The starting design is an antibody Fv directed at a BolA family transcriptional regulator from Alphaproteobacteria. All structures and effects on binding described here are computed, and none has been measured.

Target sequence: MSVSQTITDKLAVRFEPSLLEVIDESGRHAHHKPHPGSAGWREGGETHFRIRIATRHFDGLSRLAQHRLVMETLDDEIRAGVHALAIEVVKP

Starting design: VH: QVQLVQSGAEVKKPGASVKVSCKASGYINTNFFTNWVRQAPGQGLEWMGEISEFDGLAYYDEKFQGRVTMTRDTSISTAYMELSRLRSDDTAVYYCAREPRLSERGFGYWGQGTTVTVSS VL: DIQMTQSPSFLSASVGDRVTITCRASQSVGNSLAWYQQKPEKAPKRLIYKASNLTSGVPSRFSGSGSGTEFTLTISSLQPEDFATYYCQQIYSERYTFGQGTKLEIK

Here is the predicted structure of the unmutated complex.
Amino acid sequence: MSVSQTITDKLAVRFEPSLLEVIDESGRHAHHKPHPGSAGWREGGETHFRIRIATRHFDGLSRLAQHRLVMETLDDEIRAGVHALAIEVVKP
Amino acid sequence: QVQLVQSGAEVKKPGASVKVSCKASGYINTNFFTNWVRQAPGQGLEWMGEISEFDGLAYYDEKFQGRVTMTRDTSISTAYMELSRLRSDDTAVYYCAREPRLSERGFGYWGQGTTVTVSS
Amino acid sequence: DIQMTQSPSFLSASVGDRVTITCRASQSVGNSLAWYQQKPEKAPKRLIYKASNLTSGVPSRFSGSGSGTEFTLTISSLQPEDFATYYCQQIYSERYTFGQGTKLEIK
């Protein structure tokens, strides 16, 4: 299962979103990606993602708290090699 | 292993500003949050605010709103806290702190502290 | 705003004693509570995260328990190096407030 699909599945389960888009942007950062063996490096790419998400699970949370919840949900993926997440919270 | 190194001690006059830096080394990831905490002499710990290293979005404690600005420069892995219109009761040690993992919650990494003295 | 109240504010105990420090939140924080040890002129050191998880490298005589509004830090057999001030902190919602601290003196 790709990193993109794993992210999609985890966010779908956790947040039951009315909108969810998980966009692999790793190609845009090829000249900036970490060297092999460093933190954040993944062989074969999938290190940079844009996430567009709308969910009622964010009701009452600051933008910073919403971003923190998304990143906490994806802690395993971040530790395994996803080192950049652009999180765009869309209103439900 | 993340290590946080802060800028050196500062002596300021009332009405001035101070800008404290916090450089992270080791694992460098823009998805981390940097928190700022201060401690006046003989007093407890006081949370000031946080900044996302990812997008620079910051949230400040009401007490400091309007006087504090938190920024970061991801190219050098450094976060900044600037406090303006200093008063004598801003004399404190200022710490930066980070969560080791997003899921752990709680500040496992701390800078060594920066003493700011505001002499009246 | 979530207020964190520690008790006692000051504690004197002997080496070998079992010590308990309590932290109460003004509203539920789930398990989003950390405990810190701070020695004079040093940065705080995280002992416990998420109420009951021991930070790596912290001696097993330290333990945390509780959830919701009431939490405890326990030192099962006090050692001379445990002389410090202890803080709880809620990290459930912004403004991540600290308790006022408990100063532990060893006699």
């Amino acid at each position: 299962m790709s990193v993109s699909q794993t992210i999609t599945d985890k966010l779908a389960v956790r947040f039951e979103p009315s909108l969810l888009e998980v966009i692999d942007e790793s190609g845009r950062h090829a000249h900036h990606k970490p060297h092999p063996g460093s933190a954040g490096w993944r062989e074969g790419g999938e290190t940079h993602f844009r996430i567009r998400i709308a969910t009622r699970h964010f009701d009452g949370l600051s933008r910073l708290a919403q971003h923190r919840l998304v990143m906490e949900t994806l802690d395993d993926e971040i530790r395994a090699g996803v080192h950049a997440l652009a999180i765009e919270v869309v209103k439900p | 292993q993340v290590q946080l190194v802060q800028s050196g001690a500062e002596v300021k006059k009332p009405g001035a500003s101070v800008k404290v830096s916090c450089k992270a080394s080791g694992y460098i990831n823009t998805n981390f949050f940097t928190n700022w905490v201060r401690q006046a002499p003989g007093q407890g710990l006081e949370w000031m605010g946080e900044i996302s290293e990812f997008d620079g979005l910051a949230y400040y404690d009401e007490k400091f709103q309007g006087r504090v600005t938190m920024t970061r420069d991801t190219s050098i892995s450094t976060a900044y806290m600037e406090l303006s219109r200093l008063r004598s009761d801003d004399t404190a040690v200022y710490y930066c702190a980070r969560e080791p993992r997003l899921s752990e919650r709680g500040f496992g990494y701390w800078g060594q502290g920066t003493t700011v003295t505001v002499s009246s | 705003d979530i207020q964190m109240t520690q008790s006692p504010s000051f504690l004197s105990a002997s080496v070998g004693d079992r010590v308990t420090i309590t932290c109460r939140a003004s509203q539920s924080v789930g398990n989003s509570l950390a405990w810190y040890q701070q020695k004079p002129e040093k940065a705080p050191k995280r002992l416990i995260y998420k109420a009951s998880n021991l930070t790596s490298g912290v001696p097993s005589r330290f333990s945390g328990s509780g959830s919701g509004t009431e939490f405890t830090l326990t030192i099962s057999s006090l050692q001379p190096e445990d002389f410090a001030t202890y803080y709880c902190q809620q990290i459930y919602s912004e403004r991540y407030t600290f308790g006022q601290g408990t100063k532990l003196e060893i006699k």

Residues are numbered sequentially along each chain, not by an antibody scheme. The heavy chain supplies most of the interface. Its Phe33 lies against helical target residues Leu64, Arg68 and Met71, and its Glu50 and Glu99 form salt bridges with target Arg68. Heavy-chain Phe54 rests on a target strand at Leu85 and Ala86, while CDR-H3 reaches target Glu72, Asp75 and Arg79. Light-chain Glu94 and Tyr96 hydrogen-bond to target Ser62 and Arg68, respectively.

## Design 1: Y27F

Heavy-chain Y27F is predicted to leave the binder about as potent as its parent, the starting design. Tyr27 in CDR-H1 touches target loop residue Ala39, whereas phenylalanine, lacking the hydroxyl, keeps no consistent contact. That contact therefore seems to matter little, and the parent is retained.

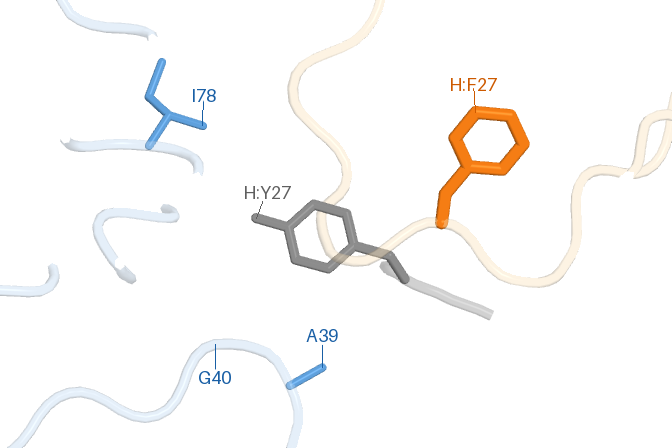
Heavy-chain Y27F, with the old side chain in gray, the new one in orange, and target Ala39, Gly40 and Ile78 in blue. Each close-up shows one of several predicted models, with close polar atoms joined by dashes; some don't hold up in repeat predictions, and the text doesn't count them.

## Design 2: F54S

With heavy-chain F54S, binding is expected to increase relative to the parent. The CDR-H2 phenylalanine lies on target Leu85 and Ala86, while serine only grazes Met71 and Leu85. Heavy-chain Thr30 and Asn31 gain hydrogen bonds to the target backbone at His83 and Val82, respectively, and Asn31 meets target Ile78. Removing the ring may let CDR-H1 settle closer. This design becomes the parent.

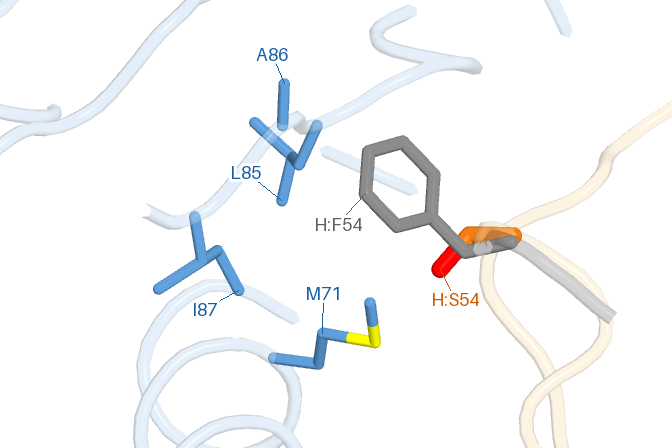
Heavy-chain F54S beside target Met71, Leu85, Ala86 and Ile87.

## Design 3: N31L

Heavy-chain N31L yields a binder predicted to grip the target less firmly than the parent. The Asn31 amide hydrogen-bonds to the backbone of target Val82, His83 and Leu85. Leucine occupies the same site and reaches target Met71, but cannot form those bonds, and light-chain Glu94 loses contact with target Ala65. In this parent, the added packing apparently falls short of compensating.

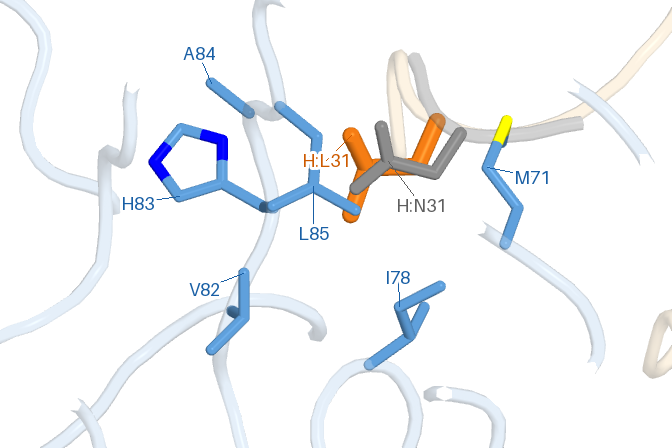
Heavy-chain N31L among target Met71, Ile78 and Val82 through Leu85.

## Design 4: R101N

Carrying heavy-chain R101N, the modelled complex appears far less stable than the parent. Arg101 in CDR-H3 forms salt bridges with target Asp75 and Asp76 and lies against target Arg79 despite their like charge. With the shorter, neutral asparagine, the binder cannot be placed reliably, which suggests that pairing with the aspartates helps anchor it.

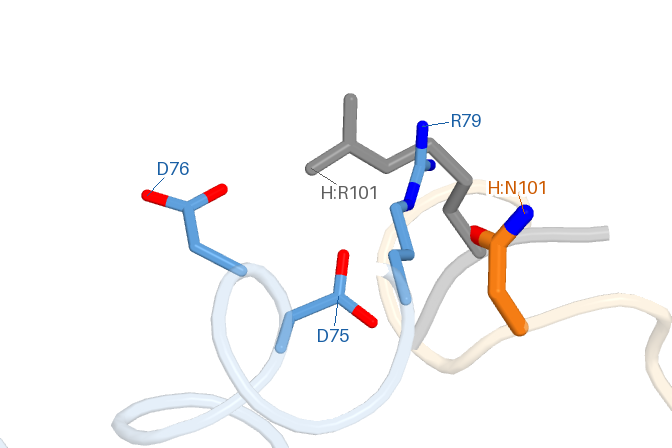
Heavy-chain R101N near target Asp75, Asp76 and Arg79.

## Design 5: R105I

With heavy-chain R105I on the binder, predicted affinity falls far below that of the parent. Arg105 in CDR-H3 forms a salt bridge with target Glu72 while sitting near the like-charged target Arg68. The isoleucine variant has no well-defined binding mode. A branched hydrophobic residue may suit these charged surroundings poorly, although the contacts do not establish why the loss is so large.

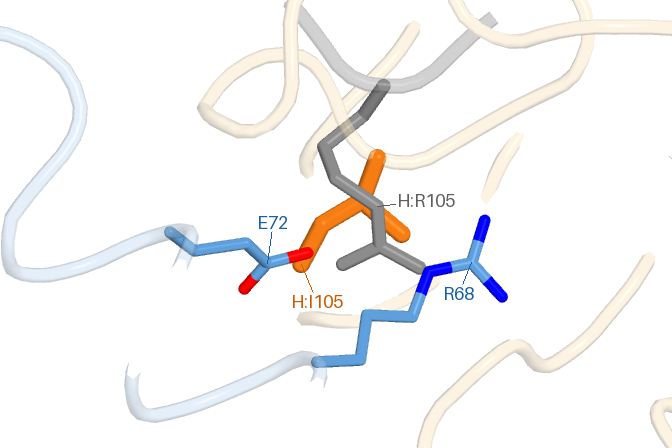
Heavy-chain R105I near target Arg68 and Glu72.

## Design 6: R101G

Heavy-chain R101G is predicted to render the binder far less potent than the parent. Glycine removes the side chain that pairs with target Asp75 and Asp76, and the binder's placement is again uncertain. Since asparagine fares similarly, loss of the long cationic side chain is a likelier cause than glycine's flexibility alone.

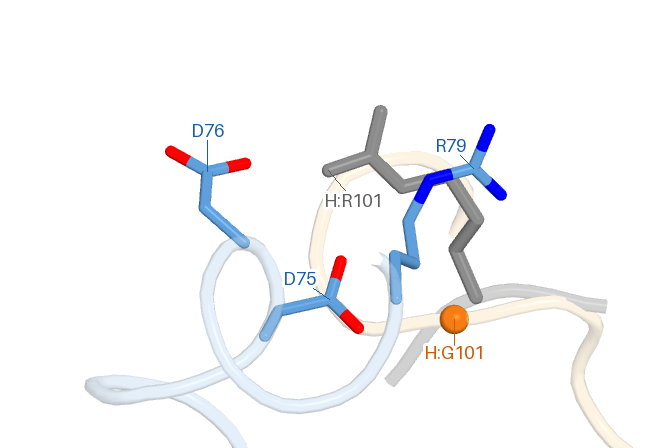
Heavy-chain R101G overlaid on the parent's pose, with target Asp75, Asp76 and Arg79.

## Design 7: A58T and L102H

Once heavy-chain A58T and L102H are introduced, binding is expected to increase over the parent. Position 58 in CDR-H2 only brushes target Leu64 before and after. His102, like leucine, lies against target Met71, Glu72 and Asp75 and hydrogen-bonds to Asp75 through its backbone. Heavy-chain Asn31 gains contact with target Met71, while heavy-chain Arg105 loses its salt bridge to Glu72, which thus seems dispensable. These changes neither explain the gain nor single out either mutation. Both are carried forward.

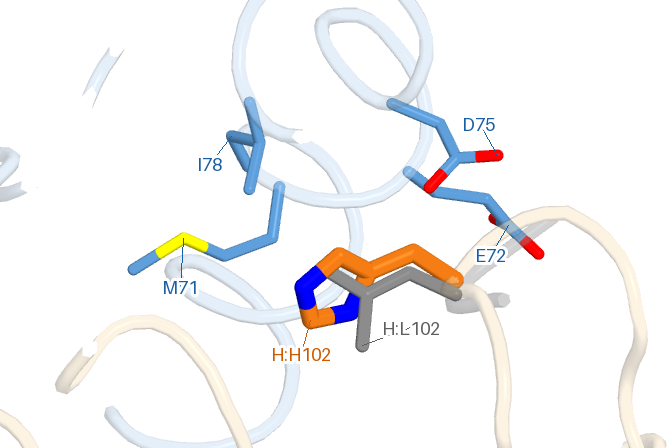
Heavy-chain L102H beside target Met71, Glu72, Asp75 and Ile78.

## Design 8: R101F, S103R and R105L

Heavy-chain R101F, S103R and R105L yield a binder predicted to hold the target far less firmly than the parent. In the parent, Arg101 pairs with target Asp75 and Asp76, Ser103 hydrogen-bonds to Asp75, and Arg105 rests against target Arg68. The variant adopts no dependable pose. Replacing Arg101 and Arg105 is a plausible cause, given the single mutations there, but the individual effects cannot be separated.

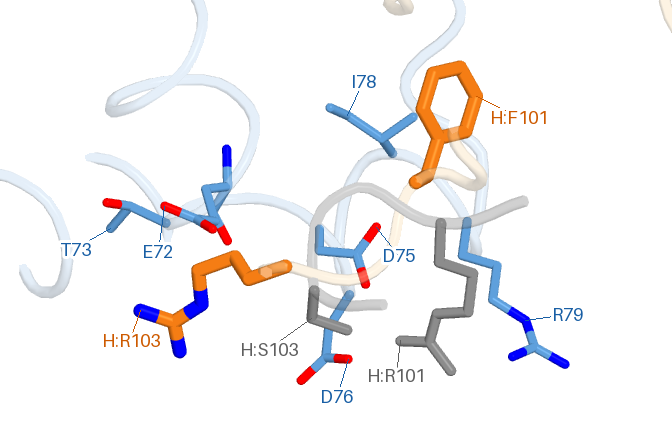
Heavy-chain R101F and S103R overlaid on the parent's pose, with target Glu72, Asp75, Asp76 and Arg79.

## Design 9: N31L in the current parent

Carrying heavy-chain N31L, now alongside Thr58 and His102, the modelled complex appears about as stable as the parent. Leucine again gives up the hydrogen bonds to the target backbone while packing against target Met71, Ile78, Val82, His83 and Leu85. The cost of this exchange seems to depend on the surrounding sequence, for reasons the contacts leave unclear. Asn31 is retained.

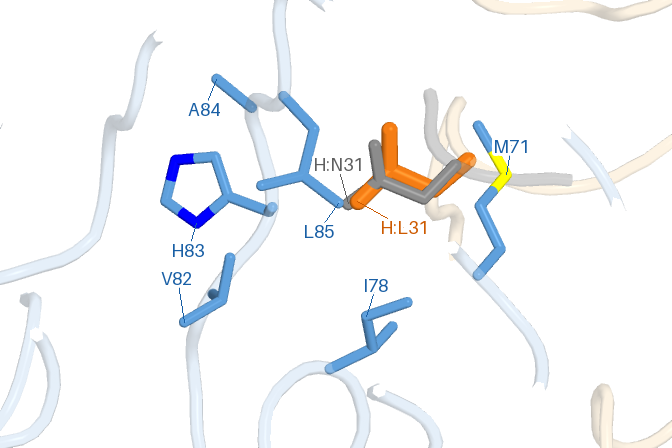
Heavy-chain N31L with target Met71, Ile78 and Val82 through Leu85.

## Design 10: F33I

With heavy-chain F33I, predicted affinity roughly matches that of the parent. Isoleucine preserves the contacts with target Leu64, Arg68 and Met71, suggesting that hydrophobic bulk suffices without an aromatic ring. Nearby gains and losses may offset each other: heavy-chain Ser52 now meets target Leu64, for example, while heavy-chain Asn31 loses its bond to target Val82. Phe33 stays.

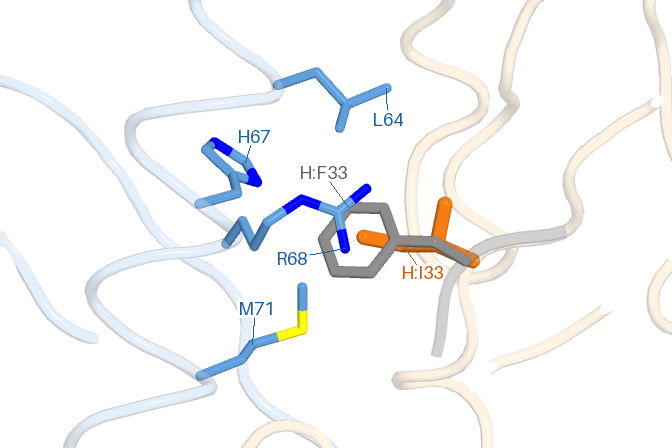
Heavy-chain F33I facing target Leu64, His67, Arg68 and Met71.

## Design 11: S52F

Heavy-chain S52F is predicted to make the binder less potent than the parent. Ser52 in CDR-H2 scarcely reaches target Leu64, whereas phenylalanine packs against target His67 and Met71. Although some contacts form elsewhere, heavy-chain Phe33 loses Met71, and heavy-chain Tyr59 shifts from target Ser62 to Leu64. The new ring may compete with Phe33 for the same surface.

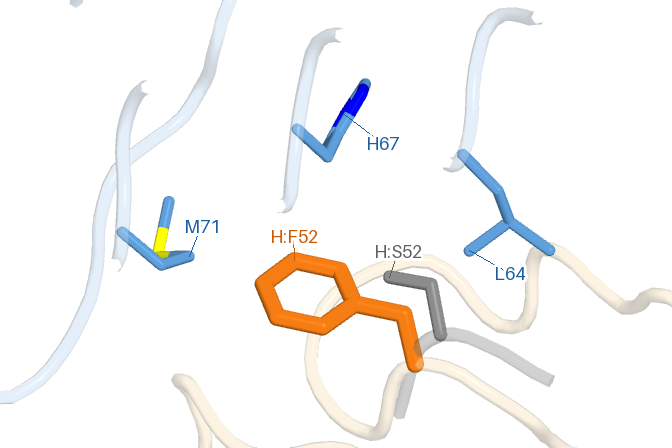
Heavy-chain S52F beside target Leu64, His67 and Met71.

## Design 12: S103Y

With heavy-chain S103Y, binding is expected to decrease relative to the parent. Ser103 hydrogen-bonds to target Asp75 through both its hydroxyl and its backbone, while tyrosine makes only glancing contact. The ring probably cannot present its hydroxyl to this acidic patch and offers no polar interaction in exchange.

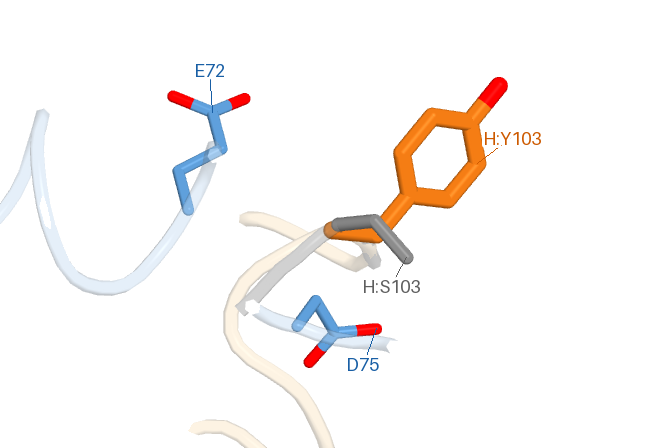
Heavy-chain S103Y near target Glu72 and Asp75.

## Design 13: S54N, D55E and S103K

Heavy-chain S54N, D55E and S103K yield a binder predicted to grip the target more firmly than the parent. Where Ser54 makes little contact, asparagine meets target Met71 and hydrogen-bonds to the Leu85 backbone. Asp55 hydrogen-bonds to target His67, whereas the longer glutamate lies along that residue and bonds to the target backbone at Ile87. Lys103 trades serine's bonds to target Asp75 for a salt bridge with Asp76, and heavy-chain Phe33 gains contact with His67. Both strand hydrogen bonding and charge pairing may contribute, and the mutations are carried forward together.

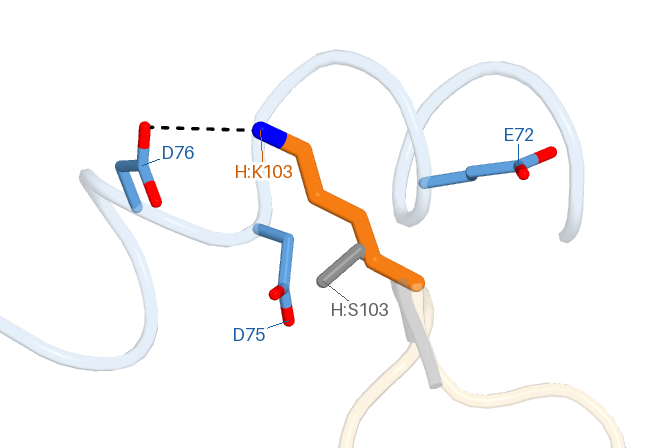
Heavy-chain S103K near target Glu72, Asp75 and Asp76.

## Design 14: N29G

Carrying heavy-chain N29G, the modelled complex appears more stable than the parent. Asn29 in CDR-H1 bonds to the backbone of target Val82 and rests on His83, which glycine hardly touches. The side chain of heavy-chain Thr30 also loses its bond to the His83 backbone. These losses do not explain the gain, though glycine may relieve strain in the loop. This design becomes the parent.

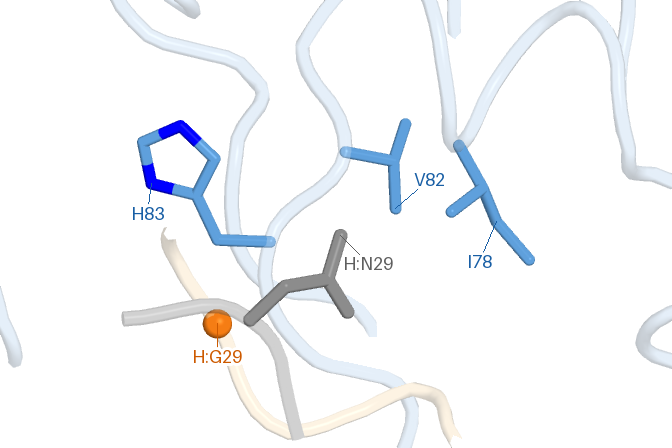
Heavy-chain N29G beside target Ile78, Val82 and His83.

## Design 15: F33E

With heavy-chain F33E, predicted affinity drops far below that of the parent. Phe33 packs against target Leu64, His67, Arg68 and Met71, whereas glutamate only skims Leu64 and His67. Heavy-chain Asn31, Asn54 and Glu55 also lose packing contacts. Because isoleucine is tolerated here, the likely problem is a charge at a site that needs nonpolar bulk, even with Arg68 nearby.

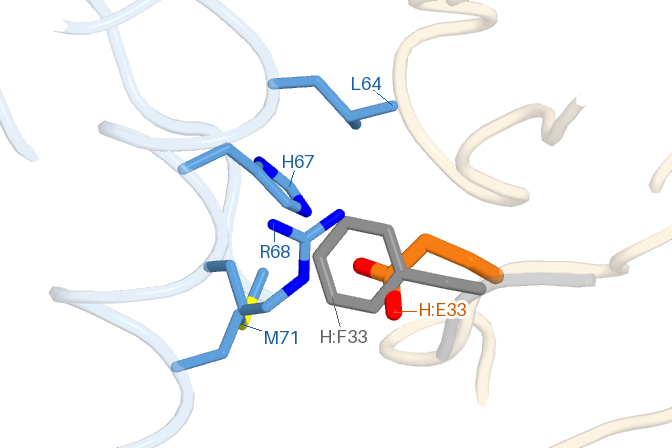
Heavy-chain F33E facing target Leu64, His67, Arg68 and Met71.

## Design 16: I28M

Heavy-chain I28M is predicted to leave the binder about as potent as the parent. Ile28 in CDR-H1 contacts target loop residues Pro34, Ala39 and His83, and methionine keeps all but Ala39. Either hydrophobic side chain seems adequate, and Ile28 is retained.

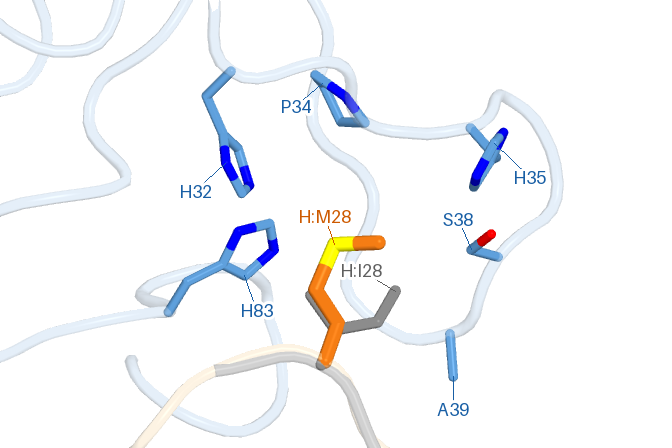
Heavy-chain I28M among target Pro34, Ala39 and His83.

## Design 17: T30S, N54S and K103R

Once heavy-chain T30S, N54S and K103R are introduced, binding is expected to decrease relative to the parent. Ser30 preserves a backbone-to-backbone hydrogen bond with target His83. Ser54 loses asparagine's bond to target Leu85 and most of its contact with Met71. Arg103 keeps the salt bridge with target Asp76 but approaches the positively charged target Lys10. Either the lost contacts or this repulsion could be responsible, and the parent stands.

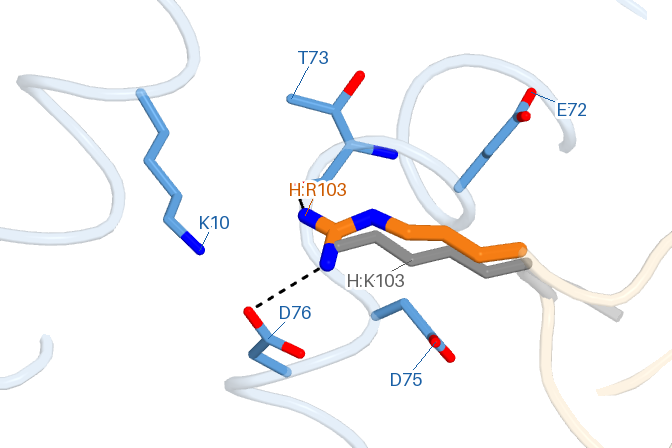
Heavy-chain K103R with target Lys10, Asp75 and Asp76.

## Design 18: E55S

Heavy-chain E55S yields a binder predicted to hold the target less firmly than the parent. Glu55 lies along target His67 and bonds to the Ile87 backbone. Serine lacks that bond and only grazes His67, which also loses contact with heavy-chain Phe33. Serine is probably too short to span the helix and strand, and Glu55 is retained.

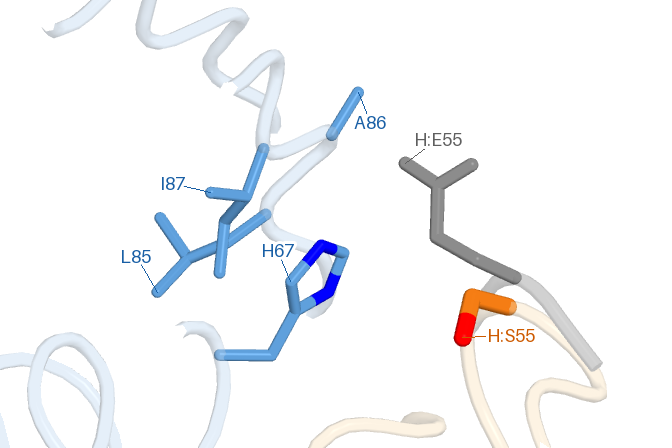
Heavy-chain E55S beside target His67, Leu85, Ala86 and Ile87.

## The best design and what the target favors

Design 14 is the best overall and is predicted to bind far better than the starting design, with a confidently modelled interface. It carries heavy-chain N29G, F54N (by way of serine), D55E, A58T, L102H and S103K, and its light chain is unchanged.

Final sequence: VH: QVQLVQSGAEVKKPGASVKVSCKASGYIGTNFFTNWVRQAPGQGLEWMGEISENEGLTYYDEKFQGRVTMTRDTSISTAYMELSRLRSDDTAVYYCAREPRHKERGFGYWGQGTTVTVSS VL: DIQMTQSPSFLSASVGDRVTITCRASQSVGNSLAWYQQKPEKAPKRLIYKASNLTSGVPSRFSGSGSGTEFTLTISSLQPEDFATYYCQQIYSERYTFGQGTKLEIK

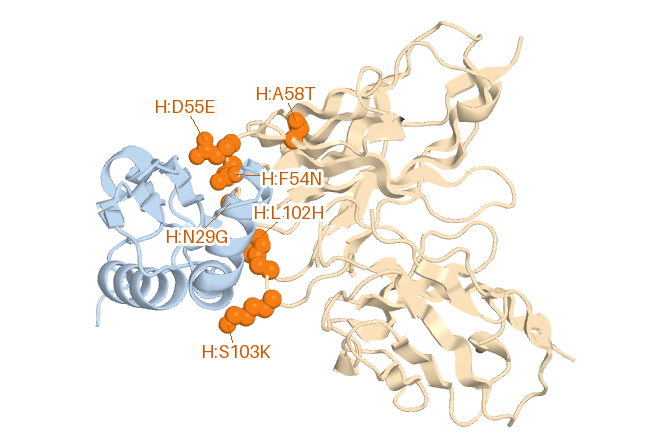
The final complex, with the target in pale blue, the binder in pale orange, and side chains that differ from the start as orange spheres.

The predictions favor a hydrophobic side chain at heavy-chain position 33, either phenylalanine or isoleucine, against target Leu64, Arg68 and Met71. They also favor positive charge facing target Asp75 and Asp76, most clearly heavy-chain Arg101, with Lys103 supported only in combination. Heavy-chain Arg105 is favored too, although its role is unclear. Heavy-chain Glu50 and Glu99 pair with target Arg68 in both the starting and final models, but neither is tested.

Along target Val82 through Ile87, the models favor polar side chains that reach the exposed backbone: heavy-chain Glu55, Asn54 (never tested alone) and Asn31, which leucine matches in only one parent. Glycine is preferred to asparagine at heavy-chain position 29, while positions 27 and 28 tolerate conservative changes.

Within the heavy chain, the predictions argue against an acidic residue at position 33, removal of Arg101 or Arg105, shortening Glu55 to serine, and aromatic rings at positions 52, 54 and 103, even where such a ring makes contacts of its own.